# Exploring the interface of a minibinder against a cysteine hydrolase family protein

The starting design was an 84-residue minibinder modelled against a cysteine hydrolase family protein from Bacillota. All structures and binding changes described here were computed, not measured.

Target sequence: MSKLLVVVDYQNDFVSGSLGFDGAEELEDPIKNRVLEYLSAGDDVVYTLDTHKDNYLQSNEGHNLPIEHCIIGTKGHELYGSIKDLLKEKKIIYKIYVWI

Starting binder: STEEILEVIRRVAEEVRKLRAEGKKLAFFVLIPIEDDKITLVILRVEKDEDDETPKKLELKELPFDVGDPDEIIKEVREFLRRR

Predicted complex (target, then binder):
């Protein structure tokens, strides 16, 4: 039996980018350590990515939060820091554009 | 079941994104450890002292749930993350 860890939306735009917050970088180590625990035990790790197209500001969310973020193809969309490297070959789930 | 697990993951991610889109300063990240039909919300936050000269504090909170209660999971996400 294996365990699964889901890393939710740990992306550059939520750490240091357009929606970043003071001290966000300090959360990398506890997140990294949890990911490493799963990987070293042979358990699975997957992740989600908040994903928008370049028309974000015209979307329903863009009306309520007029700050572009996590645009597909941009650095802001990518996983942050060491987590990106650790999970580069892992399966992404829910990368689907939020248009529904 | 696999379908139930995926639904919980989807709903948690959607709720996190909704909370951020409300324009509040929600300074957190979420991990979801899953074992069998047990789901844990691991919420990592940065707390600031009011005087700004004090080092920021890290908070980690673990909230266990049964995968069969997705509405309860989402209710806890909303309640916990919106207290500030």
């Amino acid at each position: 039996m294996s365990k699964l860890l889901v890393v939710v939306d740990y992306q550059n735009d939520f750490v240091s980018g357009s929606l970043g917050f003071d001290g966000a970088e300090e959360l990398e180590d506890p997140i990294k350590n949890r990911v490493l625990e799963y990987l070293s035990a042979g358990d699975d790790v997957v992740y989600t990515l908040d994903t928008h197209k370049d028309n974000y500001l015209q979307s329903n969310e863009g009306h309520n939060l007029p700050i572009e973020h996590c645009i597909i193809g941009t650095k802001g969309h990518e996983l942050y820091g060491s987590i990106k490297d650790l999970l580069k070959e892992k399966k992404i789930i829910y990368k689907i554009y939020v248009w529904i | 079941s696999t379908e139930e697990i995926l639904e919980v993951i989807r709903r948690v991610a959607e709720e996190v994104r909704k909370l951020r889109a409300e324009g509040k300063k929600l300074a957190f990240f979420v991990l979801i450890p899953i074992e069998d039909d047990k789901i844990t919300l691991v919420i990592l936050r940065v707390e600031k002292d009011e005087d700004d000269e004090t080092p920021k504090k890290l908070e980690l909170k673990e909230l266990p749930f049964d995968v069969g209660d997705p509405d309860e999971i989402i209710k806890e996400v909303r309640e916990f993350l919106r207290r500030r």

The binder's first strand paired with a target strand: Val30, Ile32 and Ile34 formed backbone hydrogen bonds with target Val8, Val6 and Leu4. Nearby, binder Phe29 nestled among target Tyr10, Phe14, Val15, Phe21, Leu27 and Ile31, while Arg17, in the binder's first helix, formed salt bridges with target Asp9 and Asp50.

Each mutant was built from and compared with the current lead, the best design up to that point. Replacements always refer to the binder.

## R10D+R17K+V46A

Arg10, in the first helix, lay against target Tyr94, Arg17 bridged the target aspartates, and second-strand Val46 touched target Phe21, Gly23 and Leu27. The predicted result was a loss in affinity. Lys17 paired with target Asp50 and Glu61 but not Asp9, Asp10 left target Tyr94, and Ala46 kept only target Leu27. Reduced packing may have outweighed the new polar contacts.

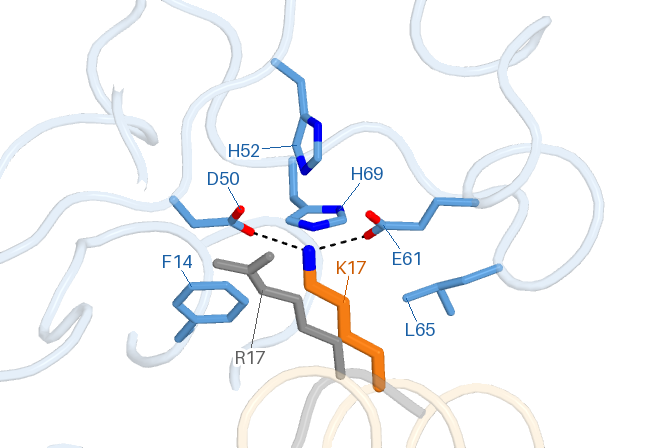
R17K in the mutant's pose near target Asp50, His52, Glu61 and His69, with the overlaid old side chain gray, the new one orange and target residues blue. Only one of the repeated predictions is pictured each time, with dashes for its possible hydrogen bonds; a bond that most other predictions lack is treated as absent in the text.

## I9N+V42I+L58I

Helical Ile9 contacted target Val6, Ile93 and Tyr94. In the strands, Val42 grazed target Arg34 and Leu58 met target Glu26 and Leu27. With these replacements, predicted affinity fell sharply. The pose shifted and Asn9 made only glancing contacts, while both new isoleucines kept the earlier partners. A polar amide probably suited the hydrophobic patch poorly.

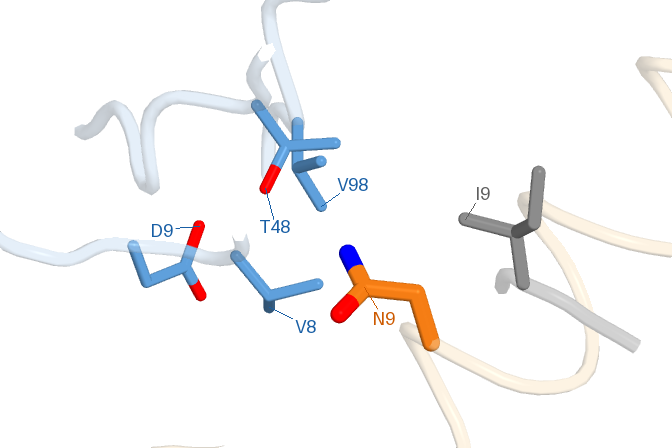
I9N near target Val8, Asp9, Thr48 and Val98, with the old binder overlaid on the new pose.

## L31K+I32F+E35Y

Along the first strand, Leu31 touched target Val7, Ile31 and Arg34, Ile32 covered target Val6 and Val8, and Glu35 met target Lys3. This mutant's modelled hold was far looser than the current lead's. It could not be placed reliably, so no contacts explain the loss, though added charge and bulk could have disrupted strand pairing.

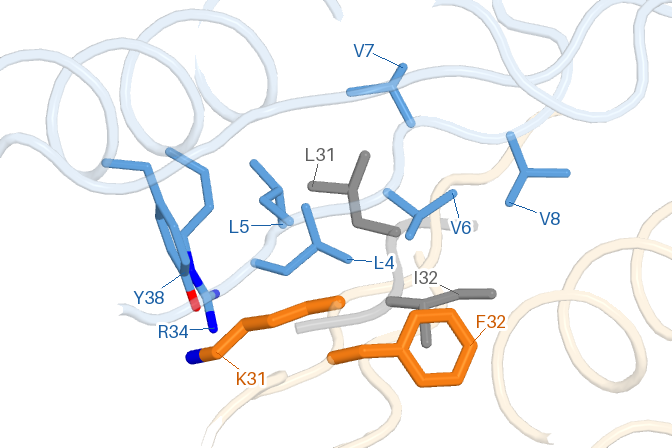
L31K and I32F overlaid on the earlier pose, beside target Leu4 through Val8, Arg34 and Tyr38.

## A27L+I32Q

Loop residue Ala27 rested on target Phe21, and Ile32 sat within the paired strand. The prediction was a large loss in affinity. Gln32 now bonded to the backbone of target Leu4, and binder Val30 to target Val6, while Leu27 of the binder reached target Tyr10 and Ala24. The strand had slipped out of register, perhaps because glutamine fitted poorly against the target valines.

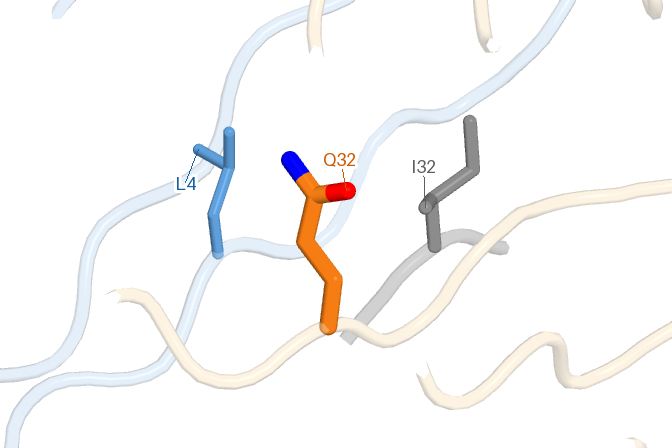
I32Q beside target Leu4, with the old binder overlaid on the new pose.

## T2R+L6V+A27N

In the first helix, Thr2 had no stable partner and Leu6 leaned on target Tyr94, also making a backbone hydrogen bond to it. Ala27 touched target Phe21. Predicted affinity rose greatly, and this mutant became the current lead. Binder Val6 met target Ile100, the helix released target Tyr94, Asn27 kept target Phe21, and Arg2 remained free. The helix may have settled more comfortably, but no single replacement can be credited.

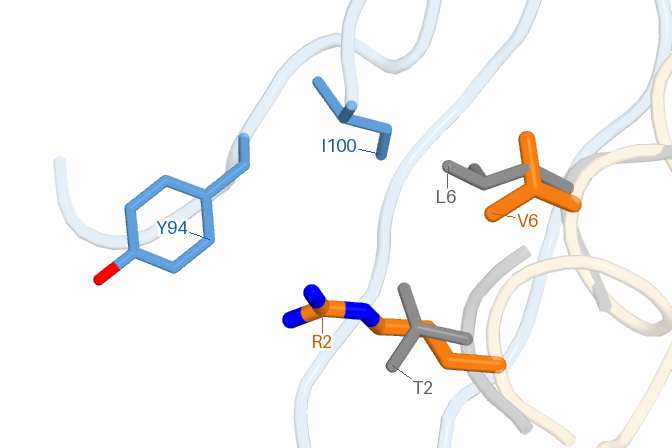
L6V and T2R with target Tyr94 and Ile100.

## N27R+L58F

Asn27 touched target Phe21, and third-strand Leu58 lay against target Glu26 and Leu27. The computed hold was neither firmer nor looser, so the lead stood. Arg27 retained its contact, while Phe58 met target Leu27 and Pro30, suggesting that both sites had room for larger side chains.

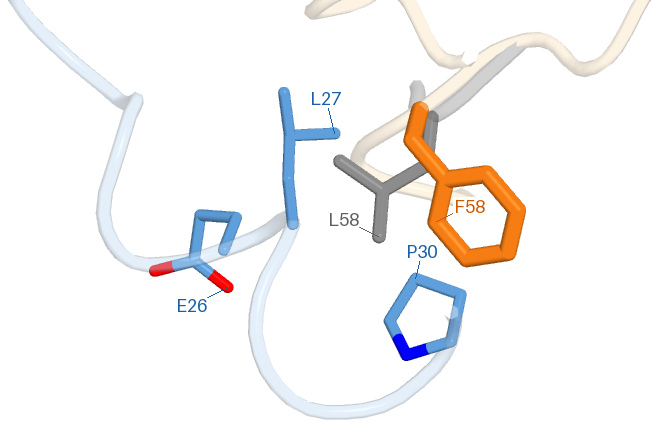
L58F beside target Glu26, Leu27 and Pro30.

## F28E+I32W+P55H

First-strand Phe28 brushed target Phe21, Ile32 covered target Val6 and Val8, and loop residue Pro55 had no lasting contact. A large affinity loss was predicted. Trp32 kept the backbone bond but lost target Val8, and binder Phe29 lost target Ile31. The indole may have been too bulky, although removing Phe28 could also have unsettled the binder's fold.

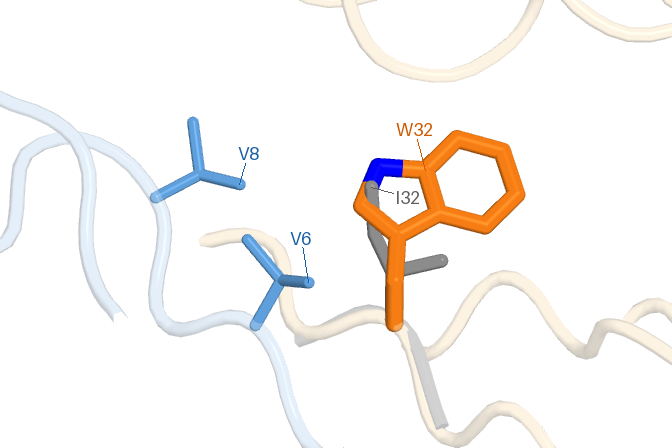
I32W with target Val6 and Val8.

## K25A+I32V

Lys25, in a loop, had no regular partner, whereas Ile32 spanned the target valines. With both replaced, modelled affinity dropped steeply. Ala25 stayed free, and Val32 preserved the backbone bond but lost the side-chain packing. Valine is only one carbon smaller than isoleucine, so reach appeared to matter here.

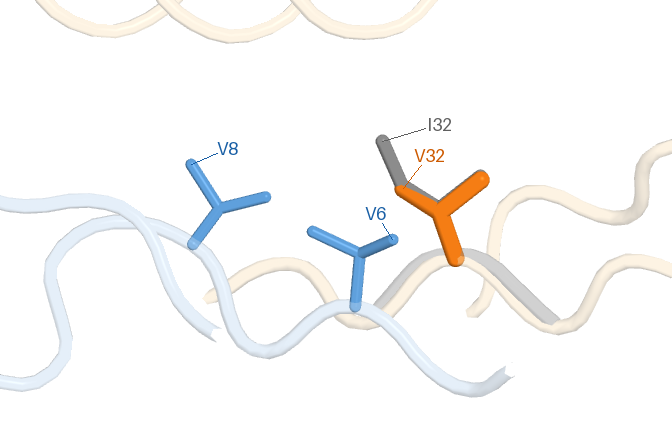
I32V with target Val6 and Val8.

## I9V+I32L

Ile9 and Ile32 both touched target Val6, with Ile32 also reaching target Val8. Against the current lead, the predicted grip was looser. Both new residues kept those partners, so the contacts offer no clear explanation. Leucine's weaker preference for strands is one possibility.

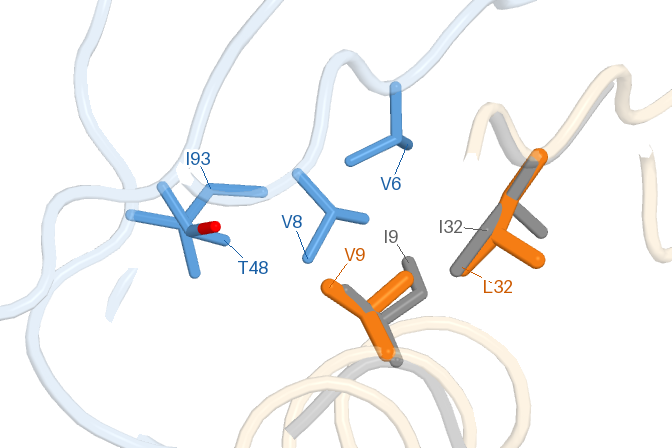
I32L and I9V among target Val6, Val8, Thr48 and Ile93.

## R20L+V30L

Helical Arg20 lay on target Phe14, and Val30 paired with target Val8. The calculation pointed to a loss in affinity. Leu20 added target Glu61 and Leu65, and Leu30 maintained the pairing, but binder Val46 lost target Phe21. The extra packing may not have repaid the loss of positive charge near the target's acidic residues.

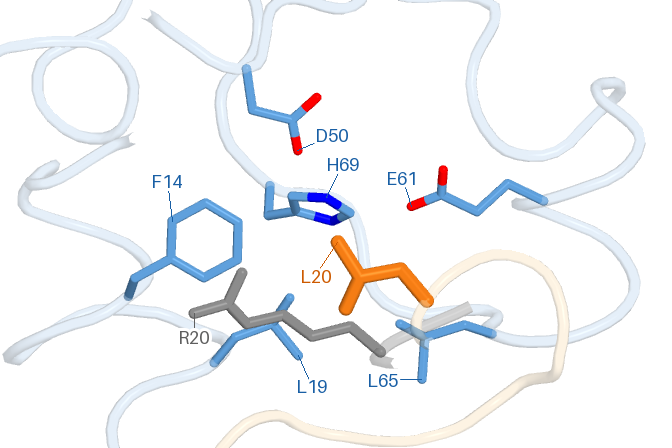
R20L near target Phe14, Asp50, Glu61 and Leu65.

## F29L+V46I+P55I

Phe29 filled its hydrophobic pocket, Val46 touched target Phe21, Gly23 and Leu27, and Pro55 was unengaged. Expected affinity held, and the lead was unchanged. Leu29 lost target Phe14 and Val15 but kept the rest of the pocket, Ile46 retained its neighbours, and Ile55 stayed free. An aromatic ring therefore seemed dispensable at position 29.

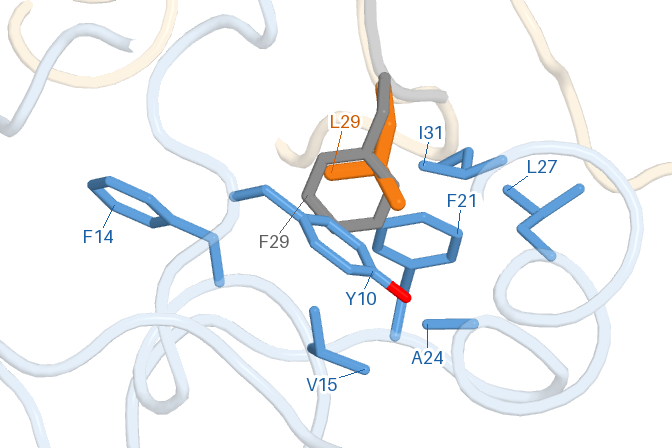
F29L among target Tyr10, Phe14, Val15, Phe21, Leu27 and Ile31.

## D36G+V46L

Loop residue Asp36 had no persistent contact in the current lead, and Val46 sat against target Phe21, Gly23 and Leu27. The modelled hold was about the same, and neither replacement was kept. Gly36 skimmed target Met1 and Ser2, while Leu46 exchanged target Phe21 for Glu26, apparently an even trade.

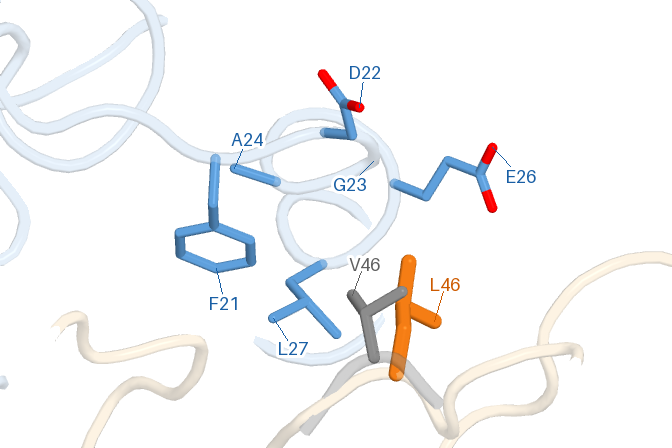
V46L near target Phe21, Gly23, Glu26 and Leu27.

## A21G+I32M+D36L

Helical Ala21 touched target Glu61, Ile32 covered the target valines, and Asp36 was free. The forecast was lower affinity. Met32 retained the contacts and Leu36 found none, while Gly21 only brushed the target. Glycine and methionine both add flexibility, which may have made the fit less secure.

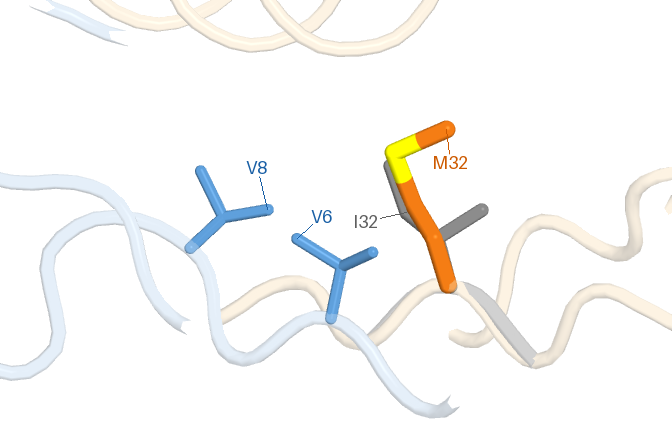
I32M with target Val6 and Val8.

## D36S+V46L

Asp36 again began without a partner, and Val46 against target Phe21, Gly23 and Leu27. Predicted affinity stayed level, leaving the lead in place. Ser36 grazed target Ser2, and Leu46 kept only target Gly23, suggesting that the exact packing here mattered little.

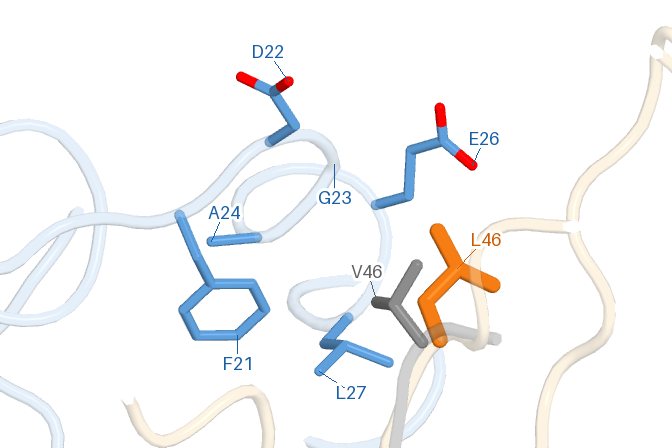
V46L beside target Phe21 through Ala24, Glu26 and Leu27.

## P33E+K56G

First-strand Pro33 rested on target Leu5, while loop residue Lys56 had no consistent contact. The predicted hold was firmer, and this mutant became the current lead. Glu33 formed a salt bridge with target Arg34 and a hydrogen bond with target Tyr38. Gly56 made a backbone hydrogen bond to target Glu26, and binder Leu31 took over target Leu5. Either new polar link could have helped.

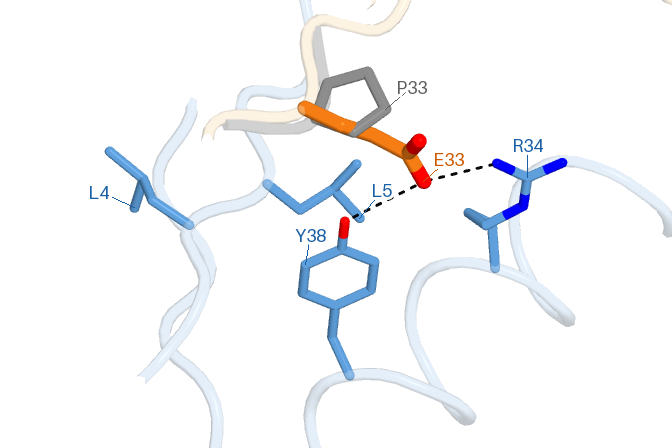
P33E with target Leu4, Leu5, Arg34 and Tyr38.

## R20E+L26Y

Arg20 lay on target Phe14, and loop residue Leu26 lightly touched target Phe21. A loss in affinity was computed. Tyr26 remained marginal, while Glu20 kept target Phe14 but sat close to target Asp9 and Asp50. Repulsion between like charges was the likely cost.

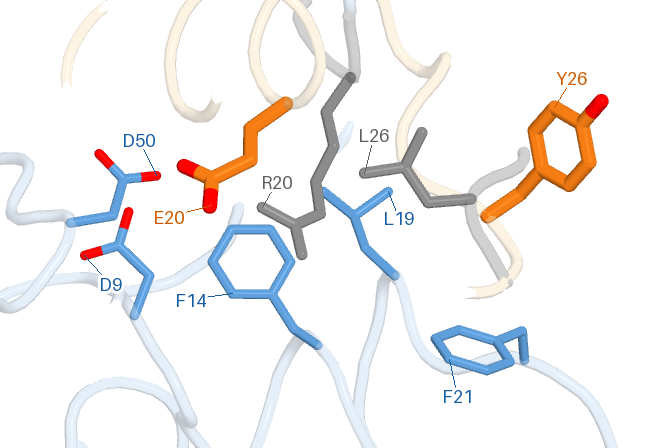
R20E and L26Y near target Asp9, Phe14, Phe21 and Asp50.

## R20F+D36W+R45L

Arg20 contacted target Phe14, while Asp36 and second-strand Arg45 just reached target Met1 and Leu27, respectively. Predicted affinity fell heavily. Phe20 added target Leu19, Trp36 found no partner and Leu45 stayed peripheral, but binder Lys48 lost its salt bridge to target Glu26. Removing both arginines may have worsened the match to an acidic surface.

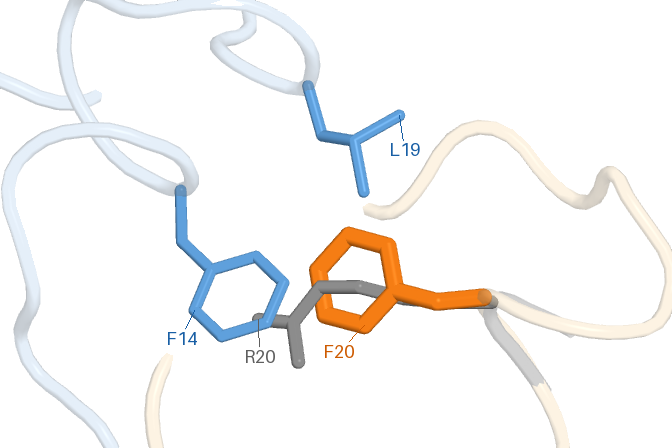
R20F with target Phe14 and Leu19.

## L26K+E33Q

Leu26 brushed target Phe21, and Glu33 engaged target Arg34 and Tyr38. The modelled grip was much looser than the current lead's. Lys26 remained marginal. Gln33 hydrogen-bonded to target Arg34 but lost both the salt bridge and the hydrogen bond to target Tyr38. Since glutamine resembles glutamate in shape, charge probably mattered, though L26K may have contributed.

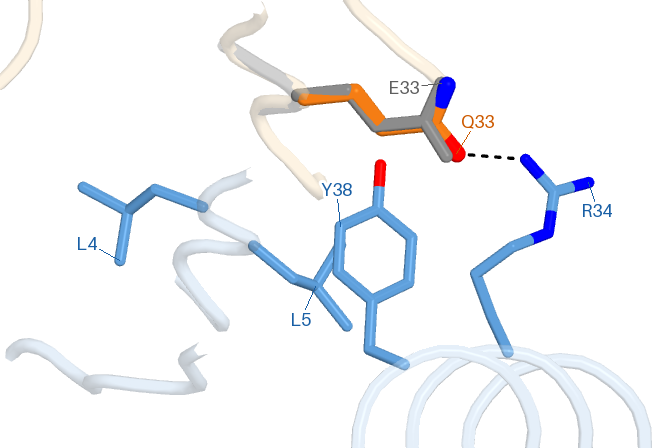
E33Q with target Leu4, Leu5, Arg34 and Tyr38.

## R17Y+A21R

Arg17 bridged target Asp9 and Asp50, and Ala21 touched target Glu61. The prediction was weaker binding. Tyr17 turned to target His52 and Glu61, and Arg21 kept target Glu61. Binder Arg20 picked up a salt bridge with target Asp9, which apparently did not make up for those lost.

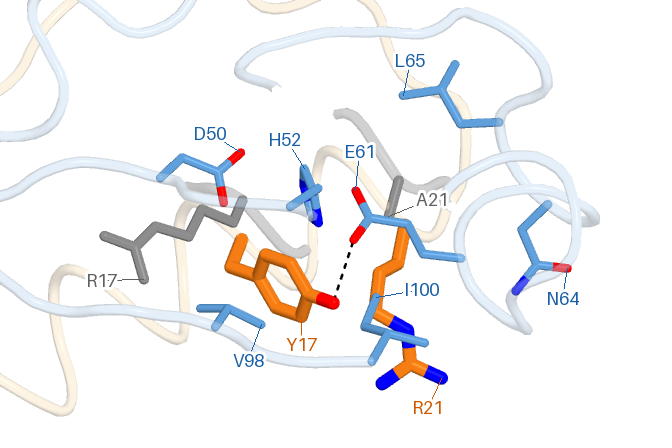
R17Y and A21R near target Asp50, His52, Glu61 and Asn64.

## The final design and what the target favors

The best design carried T2R+L6V+A27N+P33E+K56G and was predicted to bind far better than the start.

Final binder: SREEIVEVIRRVAEEVRKLRAEGKKLNFFVLIEIEDDKITLVILRVEKDEDDETPGKLELKELPFDVGDPDEIIKEVREFLRRR

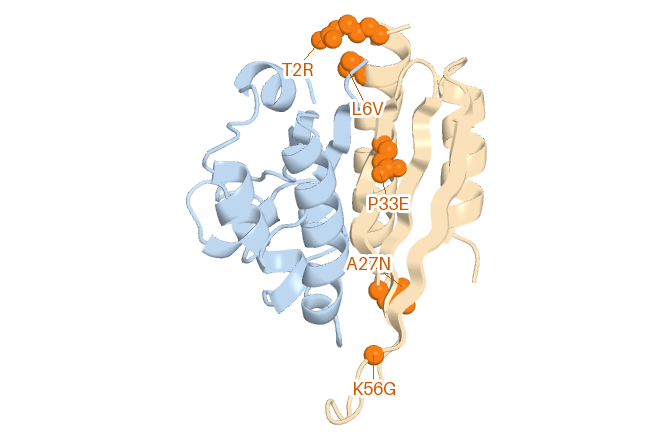
The final complex, with the target pale blue, the binder pale orange and side chains that differ from the start as orange spheres.

The predictions favored a binder strand paired through positions 30, 32 and 34, with isoleucine at 32 covering target Val6 and Val8. Every mutant that changed Ile32 fared worse, although each carried other replacements. Those with leucine or methionine, which preserved the packing, lost least.

Around that strand, the models favored complementary charge: arginine at binder position 17 for target Asp9 and Asp50, arginine at 20 beside target Phe14, and glutamate at 33 for target Arg34 and Tyr38. Binder Gly56 arrived with Glu33, and Arg2, Val6 and Asn27 arrived together, so each group is best kept intact. Other binder sites were more forgiving, accepting phenylalanine or leucine at 29 and valine, isoleucine or leucine at 46.

The predictions argued against polar residues at binder positions 9 and 32, a shorter or aromatic side chain at 32, an acid at 20, and removing the charge at 17, 20 or 33.